The starting design was a 126-residue nanobody (VHH) directed at a nuclear receptor domain-containing protein from Hexapoda.

Target sequence: MDIPCKVCGDRSSGKHYGIYSCDGCSGFFKRSIHRNRVYTCKAQGELKGRCPIDKTHRNQCRACRLTKCFQSAMNKDGEY

Starting nanobody: QVQLQESGGGLVQAGGSLRLSCAASERKFGNNNYGWFRQGPGKEREFAAAISRSGEDTYYADSVKGRFTISRDNDKNTVYLQMNSLKPDDTAVYYCAATVFFGRLSGRYIIVFAYWGQGTQVTVSS

A model of the two together, with the target as the first chain:
Amino acid sequence: MDIPCKVCGDRSSGKHYGIYSCDGCSGFFKRSIHRNRVYTCKAQGELKGRCPIDKTHRNQCRACRLTKCFQSAMNKDGEY
Amino acid sequence: QVQLQESGGGLVQAGGSLRLSCAASERKFGNNNYGWFRQGPGKEREFAAAISRSGEDTYYADSVKGRFTISRDNDKNTVYLQMNSLKPDDTAVYYCAATVFFGRLSGRYIIVFAYWGQGTQVTVSS
Repeated sequence: MDIPCKVCGDRSSGKHYGIYSCDGCSGFFKRSIHRNRVYTCKAQGELKGRCPIDKTHRNQCRACRLTKCFQSAMNKDGEY
Repeated sequence: QVQLQESGGGLVQAGGSLRLSCAASERKFGNNNYGWFRQGPGKEREFAAAISRSGEDTYYADSVKGRFTISRDNDKNTVYLQMNSLKPDDTAVYYCAATVFFGRLSGRYIIVFAYWGQGTQVTVSS
């Protein structure tokens, strides 16, 4: 069964941080929550806070990638 | 569709104090988290302070911790930055910002900003 990453739609490598996710998104999430993080989205207009997060675009806006990680319920038993 | 308008900037001598205000004129004020950024001459815009929707969580950059205080007044739809013990290095354009995400996980703050005001100039003279 091919289970897509809930964050970006790439092939998942299993459950990481509570959701099916690829190694790229799980690694990104791990690094992002290791310390206090302030990310900014530099997109303009209607894309503000809504940059596309798929296999080919997931690295273009780390703010939106991290937002989508949280919106997809990725967590380490923490609460928002 | 958040509109943010900063005010309260100006010229102040080193050691002085200044209070910046940010009026949020769109949507319900209590539905968002806010912060302040600053951009000094020849520098990249840097984070200064953030406050959660409820006002219960605040987070500060190390460079301003202990000198700056962020607060909010939901009745006036306004966010404040009280700046004390100002130094020439605090000279910058200060921007009010609004988040698309503010969260706490494993004792860390994770904050994502996407909306900006136009900025207000603060100049600290020696």

All structures and binding effects were computed, not measured. Residues are numbered sequentially along each chain, not by an antibody scheme.

In the starting model, CDR3 lay alongside a target strand, with binder Tyr109, Ile111 and Phe113 making backbone hydrogen bonds to target Arg37, Tyr39 and Cys41. Binder Phe37, Phe47 and Trp116, from the framework, covered target Val38 and Thr40. Binder Phe101, Leu105, Ile110 and Val112 met a hydrophobic patch on the target's helices, made of Ile33, Ala63, Leu66 and Phe70.

## Variant 1: V100S and R104N

In CDR3, Val100 grazed target Gly49 and Thr67, while Arg104 had no lasting contact. Applied to the parent sequence, the pair was predicted to disfavor binding and was dropped. The variant could not be placed reliably, a result the sparse original contacts did not explain.

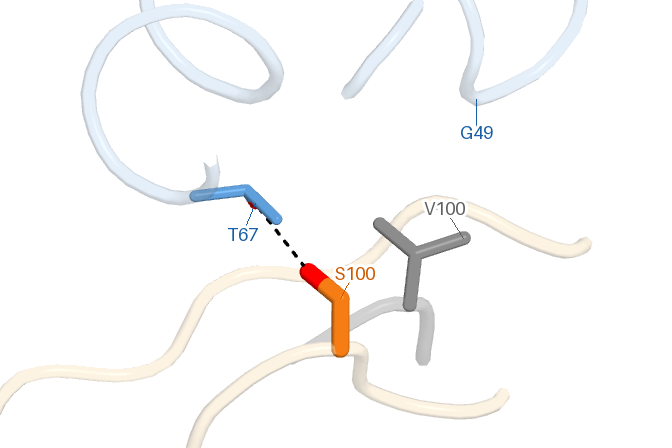
V100S near target Gly49 and Thr67, with the old side chain gray, the new one orange and target residues blue. Throughout, dashed lines are the polar contacts of just the one model drawn; the discussion ignores those that don't recur across predictions.

## Variant 2: A114W

Ala114 of CDR3 brushed target Cys41, Lys48 and Gly49. The A114W form was predicted to grip the target less tightly, so alanine stayed. No dependable binding geometry emerged, perhaps because an indole was too bulky for this spot beside the paired strand.

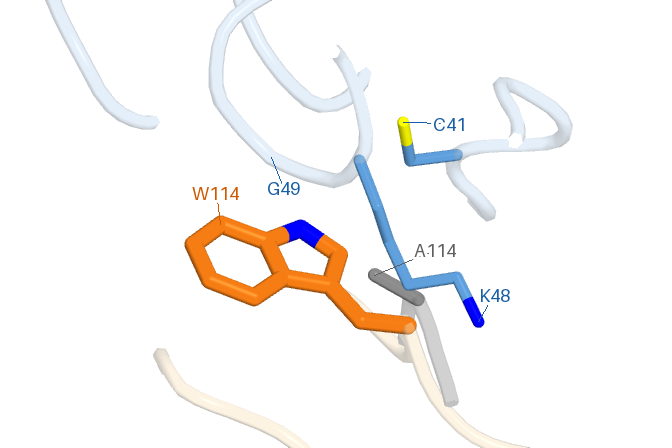
A114W with target Cys41, Lys48 and Gly49.

## Variant 3: Y109D

The backbone of CDR3 Tyr109 hydrogen-bonded to target Asn36 and Arg37. Upon Y109D, the complex was expected to form less readily, and the change was discarded. The binder's placement became uncertain. Aspartate offers the same backbone groups, so its charge or its low tendency to form strands may have been responsible.

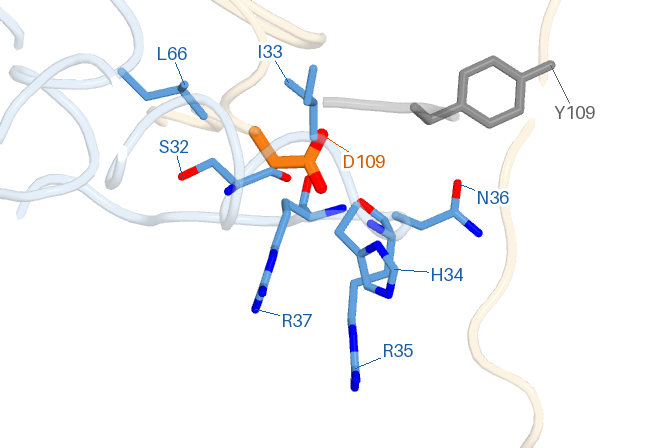
Y109D laid onto the parent's pose, beside target Arg35, Asn36 and Arg37.

## Variant 4: Y59T and R104H

Tyr59 of CDR2 rested against target Asn36 and Val38, whereas CDR3 Arg104 had no regular partner. With both changes in place, modelled engagement was worse than for the parent sequence, which was retained. The model settled on no clear arrangement. Losing the ring over target Val38 was a plausible cause, though neither change was tested alone.

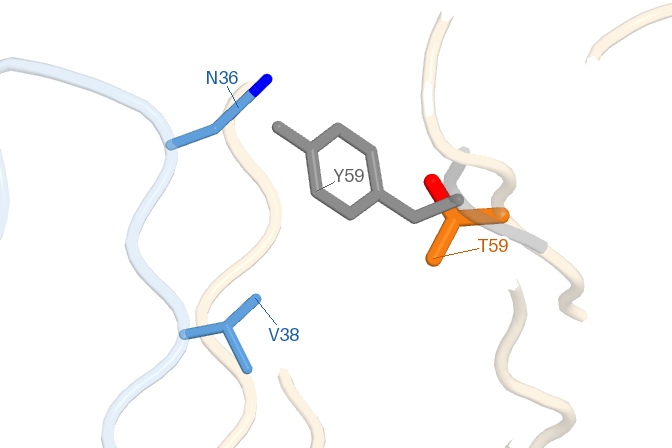
Y59T beside target Asn36 and Val38.

## Variant 5: Y59R and F101A

These changes removed two binder rings, Tyr59 from target Asn36 and Val38, and Phe101 from target Phe70. Together they were predicted to disfavor binding and were not kept. No trustworthy complex resulted, and reduced hydrophobic cover at either site could have contributed.

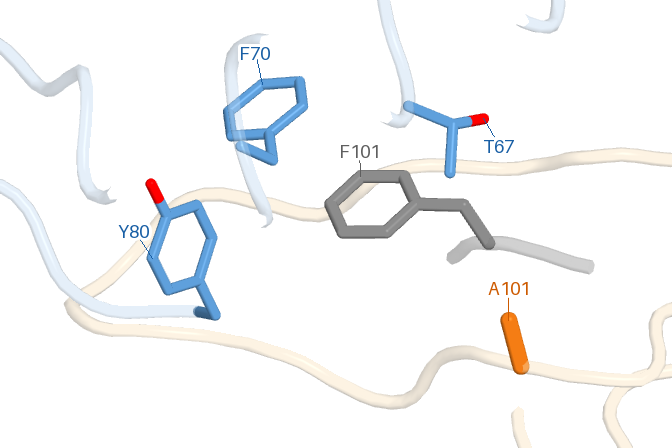
F101A overlaid on the parent's pose, with target Thr67, Phe70 and Tyr80.

## Variant 6: F101L and I111L

In CDR3, Phe101 leaned on target Phe70, while Ile111 paired with the backbone of target Arg37 and Tyr39 and touched Val38. The double-leucine form was predicted to grip far more tightly and became the parent sequence.

Leu101 reached target Leu66 as well as Phe70, Leu111 preserved the strand contacts, and binder Tyr109 now also met target Val38. Leucine may have fitted these surfaces better while keeping them hydrophobic, but the gain could not be assigned to either change.

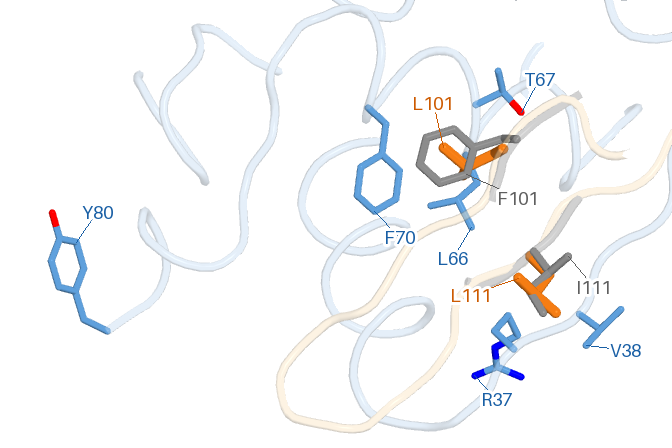
I111L and F101L with target Arg37, Val38, Leu66 and Phe70.

## Variant 7: R108Y and Y115L

Arg108 of CDR3 hydrogen-bonded to the backbone of target Ile33 and lay against His34 and Arg35. Binder Tyr115 contacted target Lys48. Upon these changes, the modelled complex formed much less readily, so both were dropped. Its geometry was unresolved. Tyrosine may have been unable to reproduce arginine's hydrogen bond, and removing the ring at 115 could also have mattered.

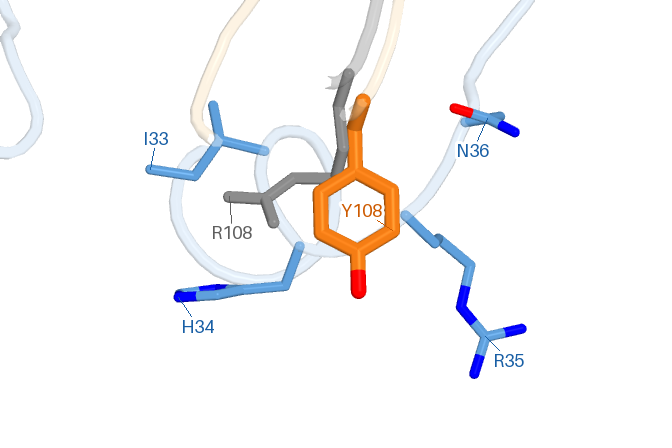
R108Y beside target Ile33, His34, Arg35 and Asn36.

## Variant 8: S106G and G107D

Within CDR3, Ser106 hydrogen-bonded to target Lys76 and Gly107 skimmed target Asn36. With the pair in place, predicted engagement was better than before, and both changes were carried forward.

Gly106 held no persistent contact and Asp107 still only skimmed Asn36, so the contacts did not explain the gain. Shifting the flexible glycine may have eased the loop's turn.

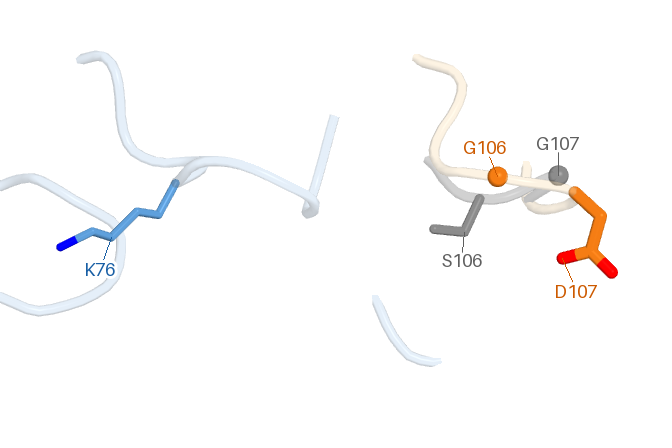
S106G and G107D with target Lys76.

## Variant 9: G103V

Gly103 of CDR3 made no consistent contact with the target. Applied to the parent sequence, G103V was computed to favor binding and was adopted. Val103 settled against target Phe70, probably burying more of that ring alongside binder Leu101.

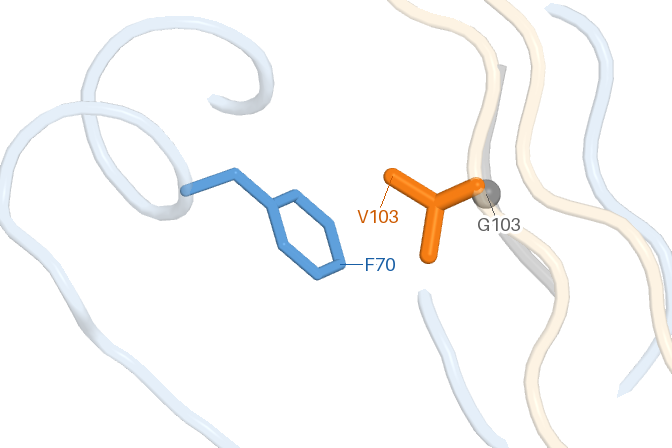
G103V beside target Phe70.

## Variant 10: R108G

Binder Arg108 still bonded to the backbone of target Ile33 and lay along His34 and Arg35. The R108G form was predicted to hold the target less tightly, and arginine stayed. Gly108 lost those contacts and only grazed target Asn36, suggesting that the long, hydrogen-bonding side chain helped anchor the loop.

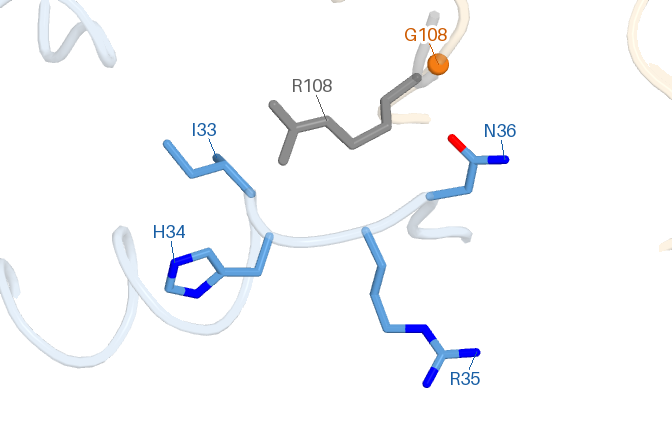
R108G with target Ile33, His34, Arg35 and Asn36.

## Variant 11: L105V and Y109W

In CDR3, Leu105 touched target Ile33 and Lys76, while Tyr109 supplemented its backbone bonds by resting on target Asn36 and Val38. Upon both changes, the complex was expected to form far less readily, and neither was kept. The binder found no convincing position. Valine might have been too short, tryptophan too large, or both.

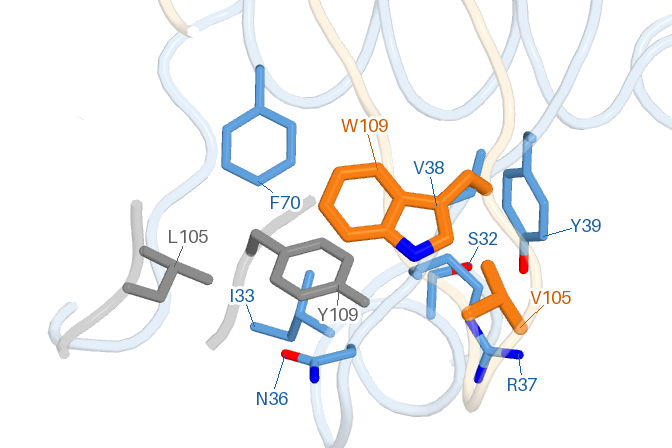
L105V and Y109W laid onto the parent's pose, near target Ile33, Asn36, Val38 and Phe70.

## Variant 12: Y115H

Tyr115, at the end of CDR3, lay against target Lys48 and hydrogen-bonded to its backbone. With Y115H in place, the target was predicted to be engaged about as well as by the parent sequence, which stayed unchanged. His115 kept the packing without the hydrogen bond, implying that the bond contributed little.

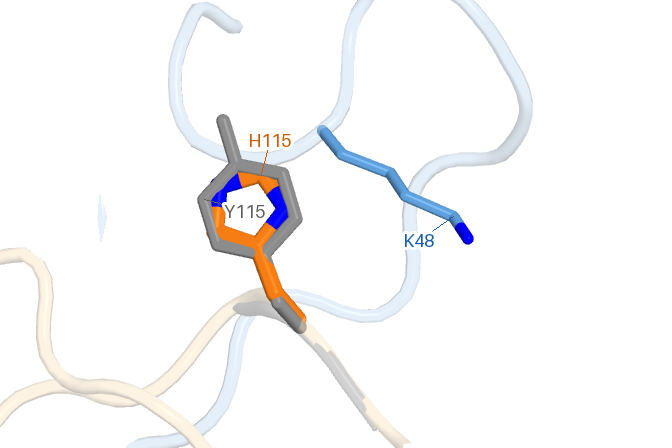
Y115H beside target Lys48.

## Variant 13: L111D

Binder Leu111 sat in the middle of the paired strand, bonded to target Arg37 and Tyr39 and covering Val38. Applied to the parent sequence, L111D was predicted to disfavor binding strongly and was rejected. No reliable bound structure emerged. Burying a carboxylate against valine would be costly and may have disrupted the pairing.

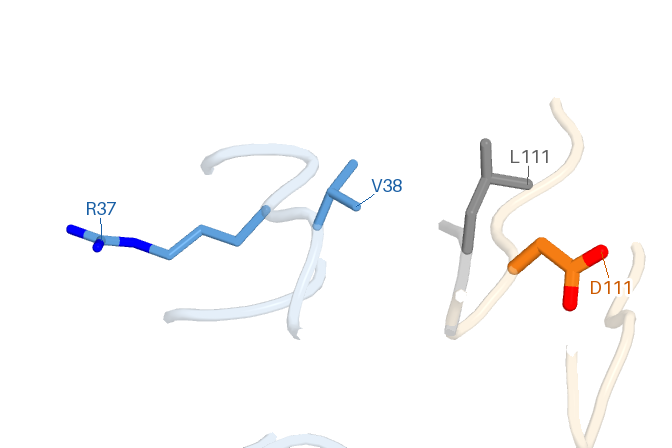
L111D with target Arg37 and Val38.

## Variant 14: L101R and Y109L

Binder Leu101 contacted target Phe70, and binder Tyr109 ran along target Asn36, Arg37 and Val38. The doubly changed form was predicted to grip far less tightly and was set aside. Its orientation on the target was unclear. A charge at the hydrophobic patch and the loss of tyrosine's flat ring were both possible causes.

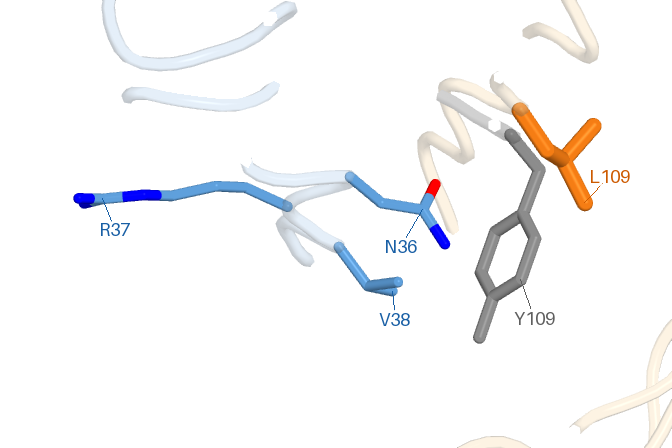
Y109L beside target Asn36, Arg37 and Val38.

## Variant 15: L105T and I110V

In CDR3, Leu105 met target Ile33 and Lys76, while Ile110 nestled among target Ile33, Arg37, Leu66 and Phe70. Upon shortening both, the computed complex formed much less readily, so the parent sequence stood.

Thr105 merely brushed target Lys76, Val110 no longer reached target Phe70, and binder Arg108 lost its hydrogen bond to target Ile33. The smaller side chains probably left the patch underfilled and loosened the neighboring loop.

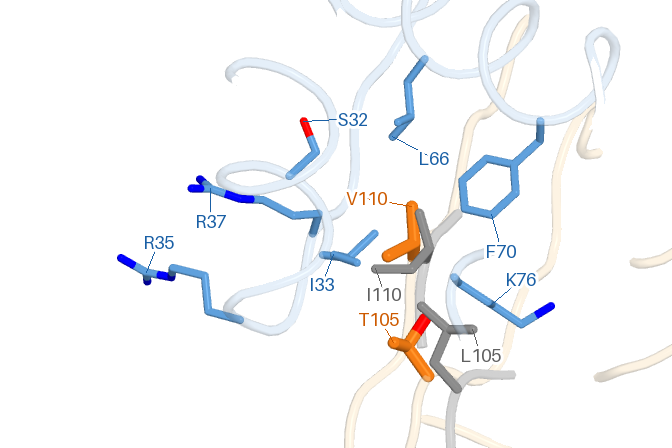
I110V and L105T with target Ile33, Arg37, Leu66, Phe70 and Lys76.

## Variant 16: V100I and L111G

Binder Val100 lightly touched target Gly49 and Thr67, while binder Leu111 covered Val38 on the target strand. With both changes in place, predicted engagement was far worse, and the pair was dropped.

Ile100 made fuller contact with its target neighbors. Gly111 retained the backbone bonds but lost the contact with Val38. Although the changes were not separated, this suggested, along with L111D, that the pairing needed a hydrophobic side chain too.

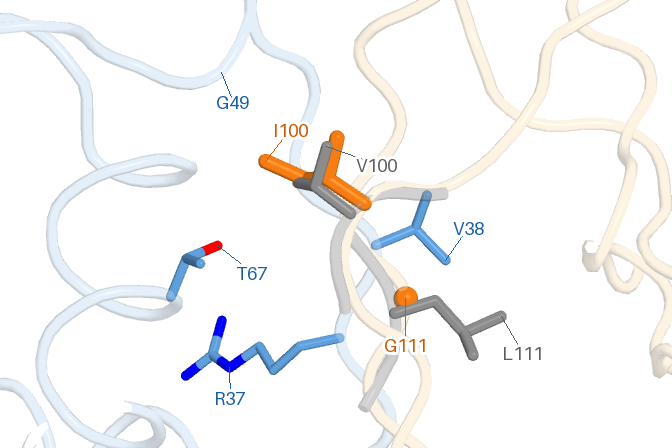
L111G and V100I with target Arg37, Val38, Gly49 and Thr67.

## Variant 17: L101N and L111F

Binder Leu101 and Leu111 rested on target Phe70 and Val38, respectively. Applied together, the changes were predicted to disfavor binding strongly and were not adopted. The model gave no firm placement. Asparagine may have been too polar beside Phe70, or phenylalanine too bulky over Val38.

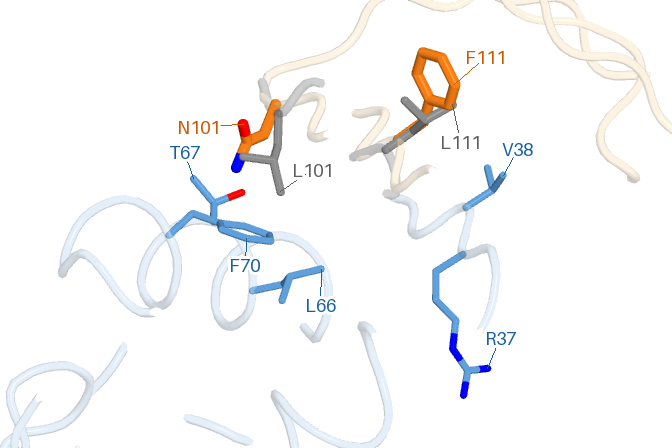
L111F and L101N with target Arg37, Val38, Leu66 and Phe70.

## The resulting design

The best design was variant 9, carrying F101L, G103V, S106G, G107D and I111L. It was predicted to bind far better than the start, with a confidently modelled interface.

Final sequence: QVQLQESGGGLVQAGGSLRLSCAASERKFGNNNYGWFRQGPGKEREFAAAISRSGEDTYYADSVKGRFTISRDNDKNTVYLQMNSLKPDDTAVYYCAATVLFVRLGDRYILVFAYWGQGTQVTVSS

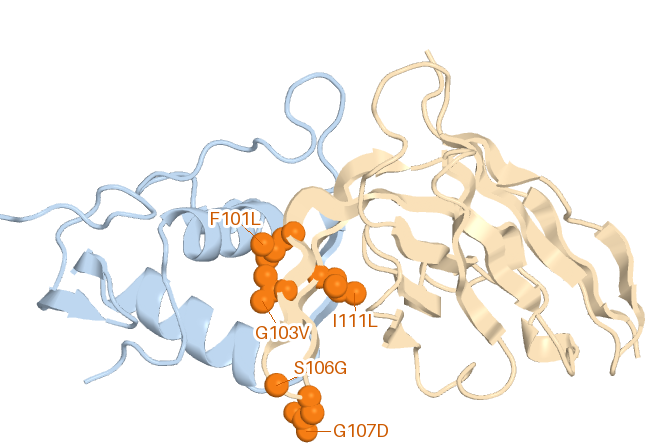
The whole final complex, with the target pale blue, the binder pale orange and side chains that differ from the start as orange spheres.

## What this target wants

The predictions favored a CDR3 whose backbone at 109, 111 and 113 paired with target Arg37, Tyr39 and Cys41. Binder Tyr109, Leu111 and Phe113 covered target Val38, with framework aromatics over Val38 and Thr40. Against the target's helices, the preferred side chains were aliphatic: binder Leu101 and Val103 at Phe70, Leu105 at Ile33, and Ile110 spanning both. Binder Arg108 added a hydrogen bond to the target backbone. The binder loop did better with Gly106 and Asp107 together, and position 115 accepted tyrosine or histidine.

The predictions argued against aspartate at binder positions 109 or 111, glycine at 108 and tryptophan at 114. Less certainly, because the changes came in pairs, they also discouraged polar residues at 101, shorter side chains at 105 and 110, and resizing those at 109 and 111.